# A nanobody against the helix and strand surface of ribonuclease HI

An asparagine stood out on a helix of the target, ribonuclease HI from Campylobacterota, because the starting nanobody engaged it through two different loops. Neighbouring strands supplied the other main part of the site. All structures and outcomes here were computed rather than measured, so the effects on binding are predictions that may not hold.

Target sequence: MQEIEIFCDGSSLGNPGPGGYAAILRYKDKEKTISGGEEFTTNNRMELRALNEALKILKRPCRITLYSDSQYVCQAINVWLANWQKKNFSKVKNVDLWKEFLEVSKGHSIVAVWIKGHNGHAENERCDSLAKLEAQKRVKTTT

Starting nanobody: DVQLVESGGGLVQPGGSLRLSCAASESIFKNNAMAWYRQGPGEQRELVAVINSDGHAGYADSVKGRFTISRDNAKNMVYLLMSNLRPEDTAVYYCNRNNIDPWGQGTQVTVSS

Predicted starting complex, target first:
Amino acid sequence: MQEIEIFCDGSSLGNPGPGGYAAILRYKDKEKTISGGEEFTTNNRMELRALNEALKILKRPCRITLYSDSQYVCQAINVWLANWQKKNFSKVKNVDLWKEFLEVSKGHSIVAVWIKGHNGHAENERCDSLAKLEAQKRVKTTT
Amino acid sequence: DVQLVESGGGLVQPGGSLRLSCAASESIFKNNAMAWYRQGPGEQRELVAVINSDGHAGYADSVKGRFTISRDNAKNMVYLLMSNLRPEDTAVYYCNRNNIDPWGQGTQVTVSS
Repeated sequence: MQEIEIFCDGSSLGNPGPGGYAAILRYKDKEKTISGGEEFTTNNRMELRALNEALKILKRPCRITLYSDSQYVCQAINVWLANWQKKNFSKVKNVDLWKEFLEVSKGHSIVAVWIKGHNGHAENERCDSLAKLEAQKRVKTTT
Repeated sequence: DVQLVESGGGLVQPGGSLRLSCAASESIFKNNAMAWYRQGPGEQRELVAVINSDGHAGYADSVKGRFTISRDNAKNMVYLLMSNLRPEDTAVYYCNRNNIDPWGQGTQVTVSS
């Protein structure tokens, strides 16, 4: 299996409001960056969407180390998701995106490394900037 | 009653090595990612390494290349092999399932010349 690093960040302006996501996929010394957004969303949804969109790029099974400052995403991946599946996602939020995660992550081995803020993590700082730019693109401009 | 037991800490010189062990109850360990955290004097607890149930490991930048996390699923054990230790690695080390209660007592690692 290829060993891939994925760096993710999501942002929203308002609750809910315009949002953006970004991810960087790194394999050895090569990088690929993706970003996008939605007009009406939340931070947690954008954090998870960043990961899902990154996984859609992968064409072969990978061993993936995810770096994220989202405890929500990291704890779900590392611990909660297995139990959520057993309970058919009863009382779980963002089920649509978690079901998508299960589909796009099939065949991969994923571990999430929670990072405290962006404290010197250049890739996550770049994702943060891109996610904010994508969210800003979806704010109505004053004429 | 006791669900997580860390051991293997001690006093070591800079450049030295230690191997930490964690015994976990099956309810904490089975099918979960397991992690090592550390807390230095006056500091917040920080992630050191994490390993998922199929053995895929991730590391904090500060320990990458020096520490190795591993697990024995048959024995519900997690290990941390620490190499090339530095004074800044001095801390109480805890194992945990991704920053979720309960916590053990931890094991003290002191790196001092």

Numbering is sequential along each chain and follows no antibody scheme. The target's helical asparagine, N78, made a backbone-to-backbone hydrogen bond with A33 of the binder's CDR1 and another hydrogen bond with N98 of CDR3. The binder's CDR2 lay across the target's strands, around T65, S109 and V111. A script chose the swaps, all in the binder, and each trial was compared with the best design so far, called the template.

## The helix contacts and the strand surface

Trial 1 paired N32I with V50Y and gave a large predicted loss. In the template, N32 of CDR1 only grazed the target's N78 and V79, while V50 of CDR2 rested against the target's V111 and V113. The variant could not be placed reliably on the target. A tyrosine ring may have been too bulky for a space that suited valine, although the isoleucine could also have contributed.

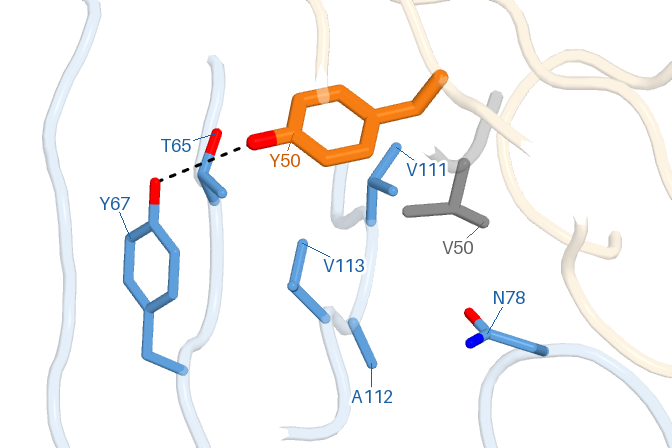
V50Y near the target's N78, V111 and V113, with the old side chain in gray, the new one in orange and target residues in blue. Dashes in these pictures mark polar contacts in a single prediction; the description keeps to bonds found in a majority of the models.

In trial 2, N32H and D54S were expected to reduce affinity sharply. D54 of CDR2 had hydrogen-bonded to the target's S109, and the shorter serine might not reach that partner. Histidine meanwhile put a ring at the edge of the helix contact. No dependable binding arrangement emerged to test either explanation.

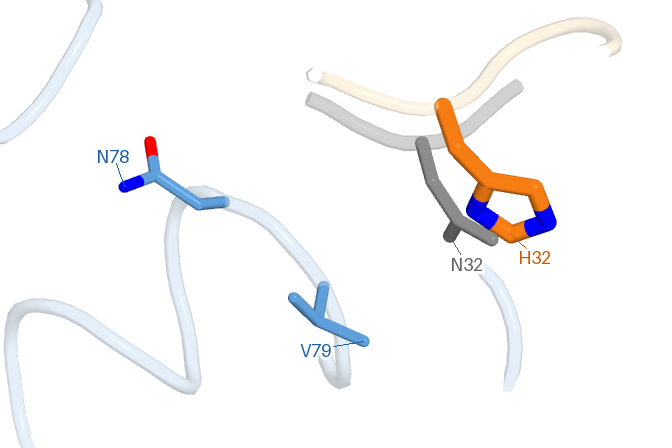
N32H beside the target's N78 and V79.

A33S with I100V, in trial 3, was predicted to be very harmful and left the nanobody's position uncertain. A33 had pressed against the target's N78 as well as bonding to its backbone, and I100 of CDR3 had touched the target's V79 and W80. Serine added a hydroxyl at a close contact, and valine removed a carbon from a hydrophobic one. Either small change may have disturbed the fit.

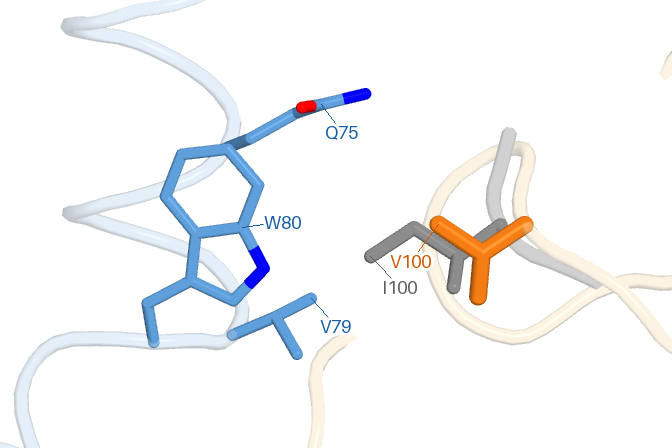
I100V with the target's Q75, V79 and W80, the variant overlaid on the template's pose.

## CDR2 across the strands

Trial 4 introduced H56F and G58V, both in CDR2, for a predicted gain. H56 had lain against the target's R63, I64 and V111, with hydrogen bonds to T65 and the backbones of I64 and S109. Phenylalanine gave up those bonds but covered the same patch, along with S109. G58 had hardly reached the target, whereas valine settled against T65 and V111. Valine suits strand geometry and offers a compact nonpolar surface, so it plausibly filled a gap, though the credit belonged to the pair.

Elsewhere, the binder's N32 moved into contact with the target's V79. In the framework, L47 lost contact with the target's V113, and K64 lost its salt bridge to the target's E5 and its hydrogen bond to Y67. Both swaps were carried into the new template.

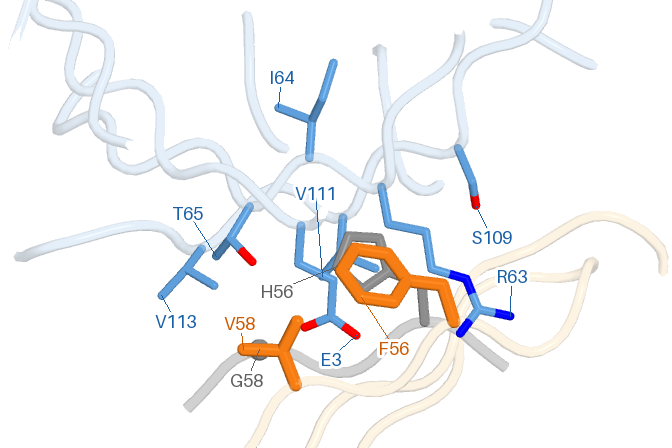
H56F and G58V over the target's R63, I64, T65, S109, V111 and V113.

A large predicted loss followed N31D and D54N in trial 5. N31 of CDR1 had only brushed the target's N78 and A82, and aspartate there formed a salt bridge with K86. Asparagine at 54, however, kept no stable contact in place of the hydrogen bond to the target's S109. One reading was that this serine was better served by a charged acceptor, and that a peripheral salt bridge could not compensate.

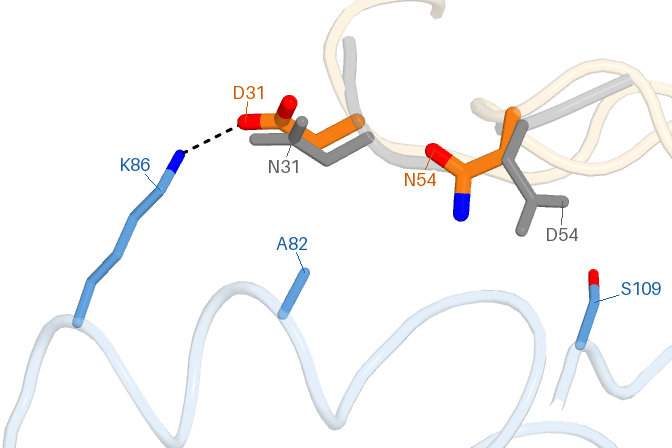
N31D and D54N with the target's A82, K86 and S109.

Trial 6 combined A33N and F56Y, which were expected to reduce affinity greatly. Asparagine demanded more room where A33 met the target's N78, and tyrosine added a hydroxyl to the ring lying on the target's R63, I64, S109 and V111. With no reliable placement for the variant, crowding at either site remained a conjecture.

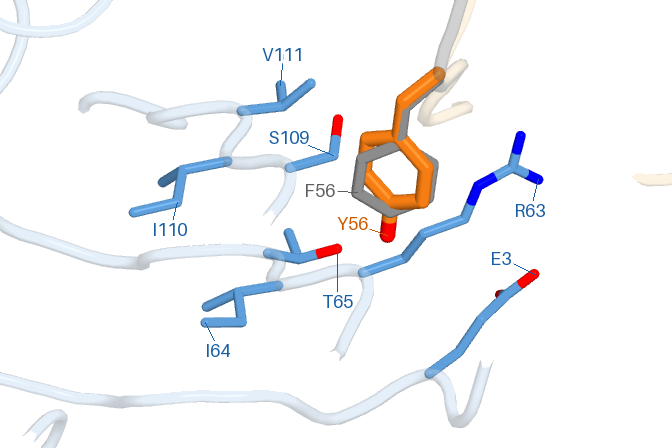
F56Y near the target's R63, I64, S109 and V111, the variant superimposed on the template's pose.

## CDR3 at the helix and its flanking contacts

The CDR3 swaps of trial 7, N98H and I100V, were predicted to be strongly harmful. Histidine preserved both the hydrogen bond and the close contact with the target's N78. In this template I100 touched the target's Q75 and V79, but valine reached only Q75. Although the binder's R97 came into contact with V79, that may have been a poor substitute for isoleucine's hydrophobic reach.

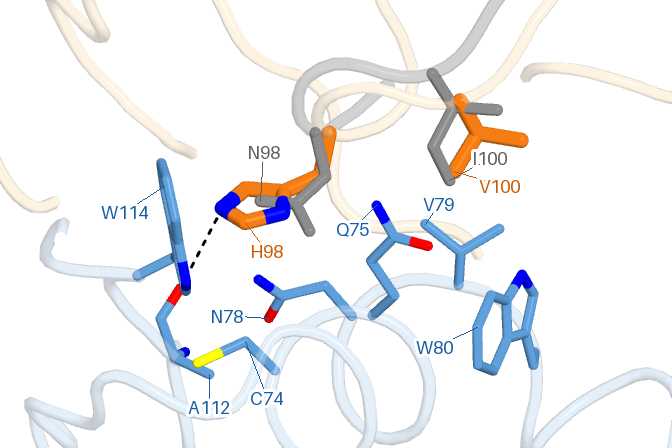
N98H and I100V beside the target's Q75, N78, V79 and W80.

For N32M and V58Q in trial 8, the result was a large predicted loss without a trustworthy model of the complex. Methionine lengthened the side chain that met the target's V79. Glutamine replaced the compact valine on the target's T65 and V111 with a flexible, polar group, which may have suited that patch poorly.

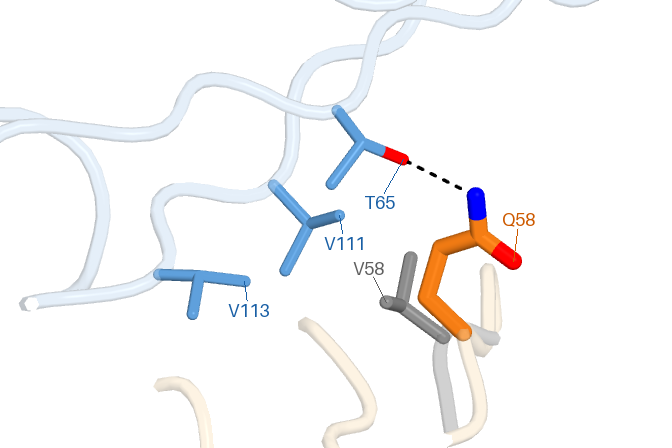
V58Q near the target's T65, V111 and V113.

Trial 9 tested F56L with R97W and was expected to weaken binding considerably. Leucine removed the flat ring that had covered the target's strands, while tryptophan put a rigid, bulky group where R97 of CDR3 had just skimmed the target's V79. The variant's position was unresolved, so its contacts offered no explanation.

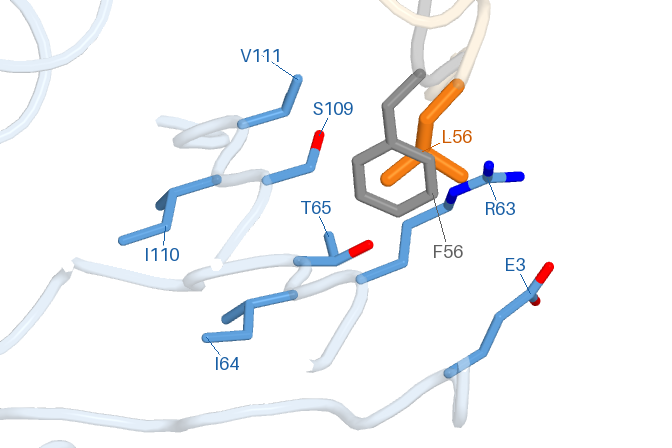
F56L over the target's R63, I64, S109 and V111.

## The strand edge around S109

In trial 10, D54L and F56Y produced a large predicted loss, and the nanobody found no convincing placement. Leucine's side chain could not replace the hydrogen bond from D54 to the target's S109, which offered a plausible cause. Tyrosine at 56 had now appeared in two unfavorable pairs, though never alone.

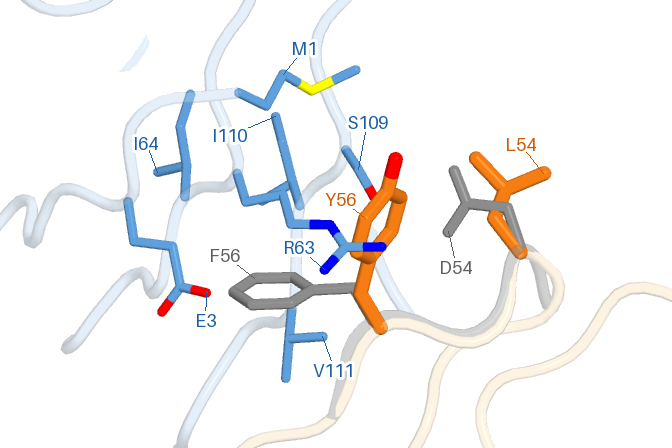
F56Y and D54L near the target's R63, I64, S109 and V111, the variant overlaid on the template's pose.

D54L returned alongside N99L in trial 11, and the pair was predicted to be very harmful. N99 of CDR3 had made only glancing contact with the target's Q75. The bound arrangement was again uncertain, but serine, asparagine and leucine at 54 had all accompanied losses, consistent with a preference for aspartate opposite the target's S109.

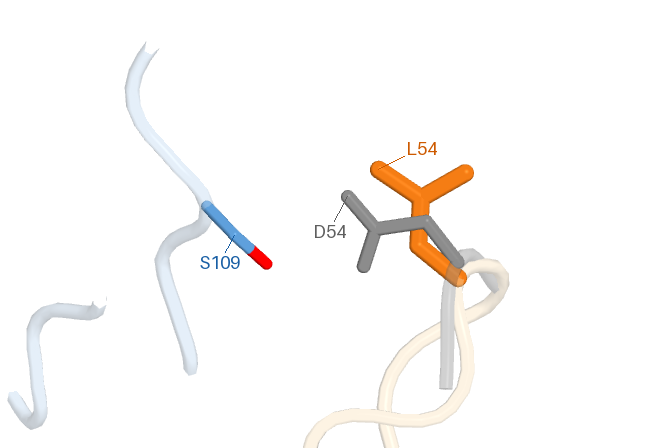
D54L beside the target's S109.

Trial 12 brought together F56W and R97I, which were expected to reduce affinity substantially. Tryptophan touched the target's E3, R63, S109 and V111 and hydrogen-bonded to the backbone of I64, while isoleucine rested on the target's V79. However, the binder's N98 lost its hydrogen bond and contact with N78, and I100 lost V79. The local additions appeared to come at the cost of CDR3's hold on the helix.

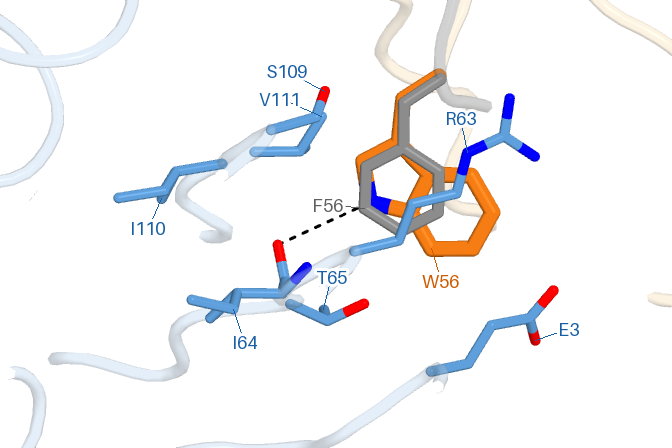
F56W among the target's E3, R63, I64, S109 and V111.

The outcome of N52T with I100V in trial 13 was a large predicted loss. N52 of CDR2 had hydrogen-bonded to the target's S109 and the backbone of I110 while lying against V111. An amide can donate and accept hydrogen bonds, and the shorter threonine may not have spanned these partners. The variant could not be positioned with confidence, and its valine at 100 was an equally plausible cause.

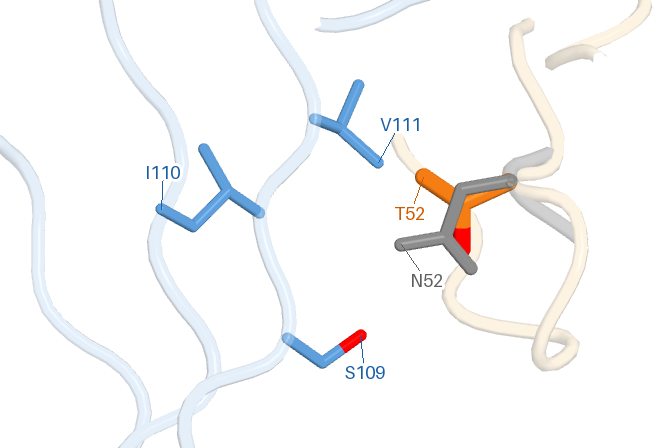
N52T near the target's S109, I110 and V111, the variant superimposed on the template's pose.

## The helix face and the CDR2 contacts

Trial 14 made the swaps N32R and N98S, predicted together to be highly harmful. Arginine kept the contact with the target's V79 and added a hydrogen bond to its backbone. Serine retained the bond and contact with the target's N78, and the binder's R97 closed on V79. These contacts did not account for the result.

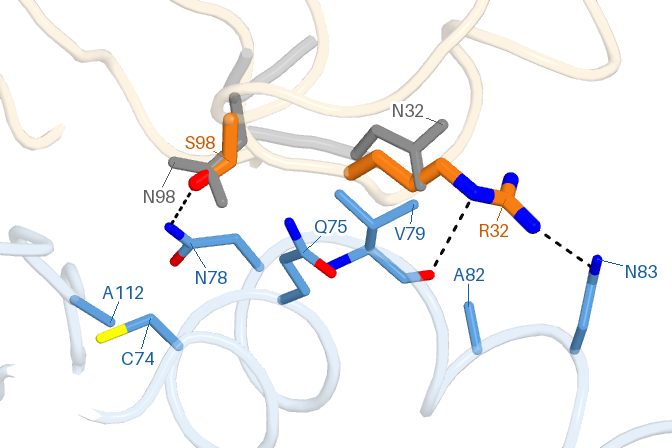
N98S and N32R beside the target's Q75, N78, V79 and A82.

F56H and R97Y gave a large predicted loss in trial 15, with no reliable arrangement of the two proteins. Histidine restored the starting residue over the target's strands, while tyrosine replaced the arginine near the target's V79. As with tryptophan and isoleucine at 97, a bulky, less flexible side chain may have disturbed CDR3, but each had come with a swap at 56.

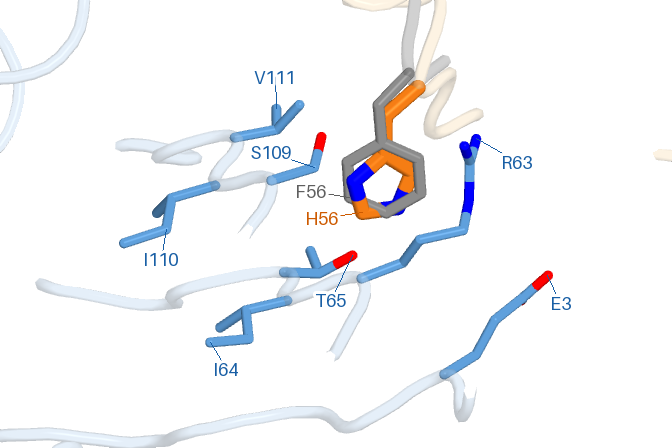
F56H over the target's R63, I64, T65 and V111.

In trial 16, N52Q and N99M were expected to reduce affinity steeply. Glutamine kept the amide but extended it by a carbon, possibly misaligning it with the target's S109 and I110. Methionine replaced a polar residue at the fringe of the target's Q75. The complex was too uncertain to separate their effects.

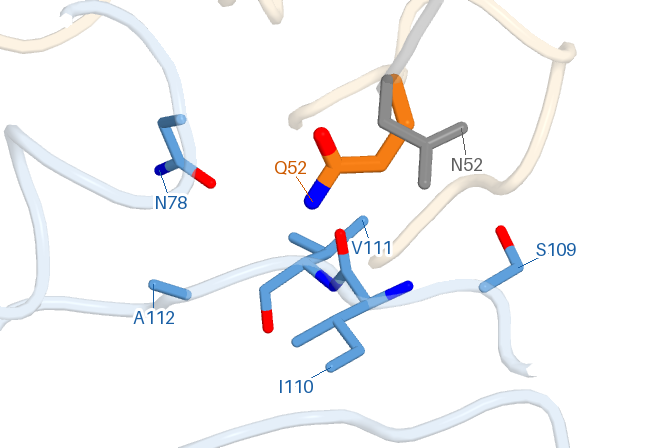
N52Q near the target's S109, I110 and V111, the variant overlaid on the template's pose.

Trial 17 enlarged two CDR2 side chains through F56W and V58I, for a large predicted loss. Both original residues had rested on the target's V111, so their replacements may have competed for space there. No credible placement was obtained to confirm this.

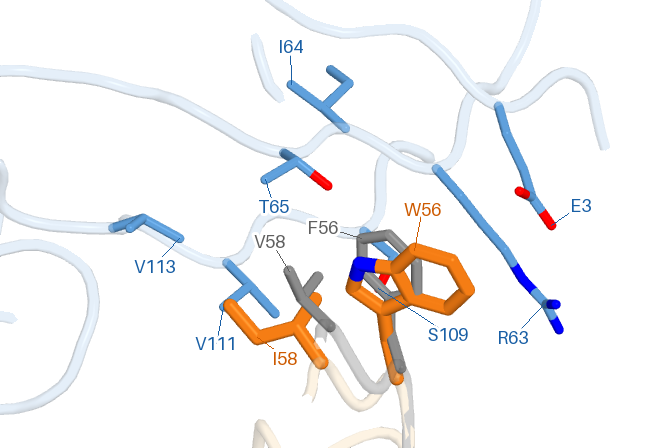
F56W and V58I over the target's R63, I64, T65, V111 and V113.

F56H with N98D, in trial 18, was predicted to be helpful. Histidine lay against the target's R63, I64 and V111, without phenylalanine's contact with S109. Aspartate kept the hydrogen bond and contact with the target's N78. The binder's R97 came to rest on the target's V79, and framework Q44 gained a hydrogen bond to the target's K116.

Aspartate has nearly the shape of asparagine, and its charge may have strengthened the bond to the target's amide. The contrast with trial 15, which shared F56H, suggested that the accompanying CDR3 swap mattered, though N98D was never tested alone. Both swaps were kept.

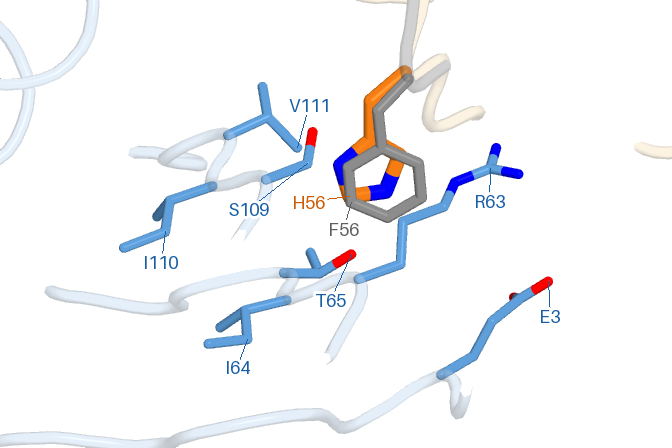
F56H with the target's R63, I64, T65 and V111.

## The resulting interface

The trial 18 design was the best overall, with a confidently modelled interface and a large predicted gain over the start. Because position 56 had returned to histidine, it differed from the starting nanobody only by G58V and N98D.

Final nanobody: DVQLVESGGGLVQPGGSLRLSCAASESIFKNNAMAWYRQGPGEQRELVAVINSDGHAVYADSVKGRFTISRDNAKNMVYLLMSNLRPEDTAVYYCNRDNIDPWGQGTQVTVSS

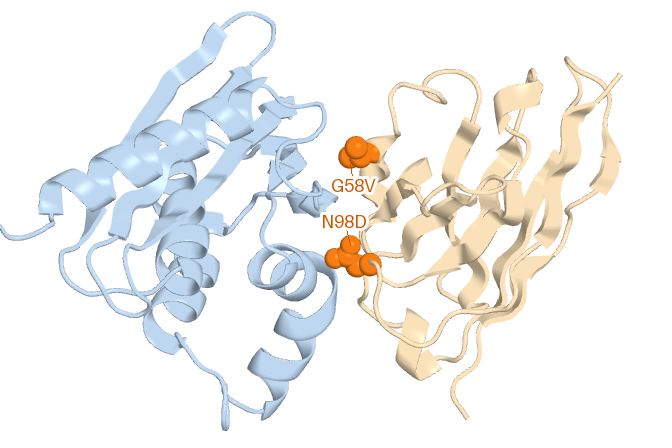
The final complex, with the target in pale blue, the binder in pale orange and side chains that differ from the start as orange spheres.

## What the target asks of a binder

On the strands, the predictions favored a compact valine at binder position 58 against the target's T65, V111 and V113, with V50 also on V111. They favored the short polar N52 and D54 opposite the target's S109, with N52 also bonding to the I110 backbone. Position 56 accommodated a modest ring, histidine or phenylalanine, over the target's R63, I64 and V111.

On the helix, the preferred design placed a small alanine at 33 and an aspartate at 98 against the target's N78. Isoleucine at 100 reached the target's Q75, V79 and W80, while N32 and R97 also met V79.

The predictions argued against shortening I100, replacing N52 or D54, enlarging A33, V50 or V58, and putting bulky hydrophobic groups at 97. These cautions are inferences, since every trial changed two positions. New salt bridges and hydrogen bonds did not by themselves ensure a predicted gain, and the favored designs kept close contact with both the helix and the strands.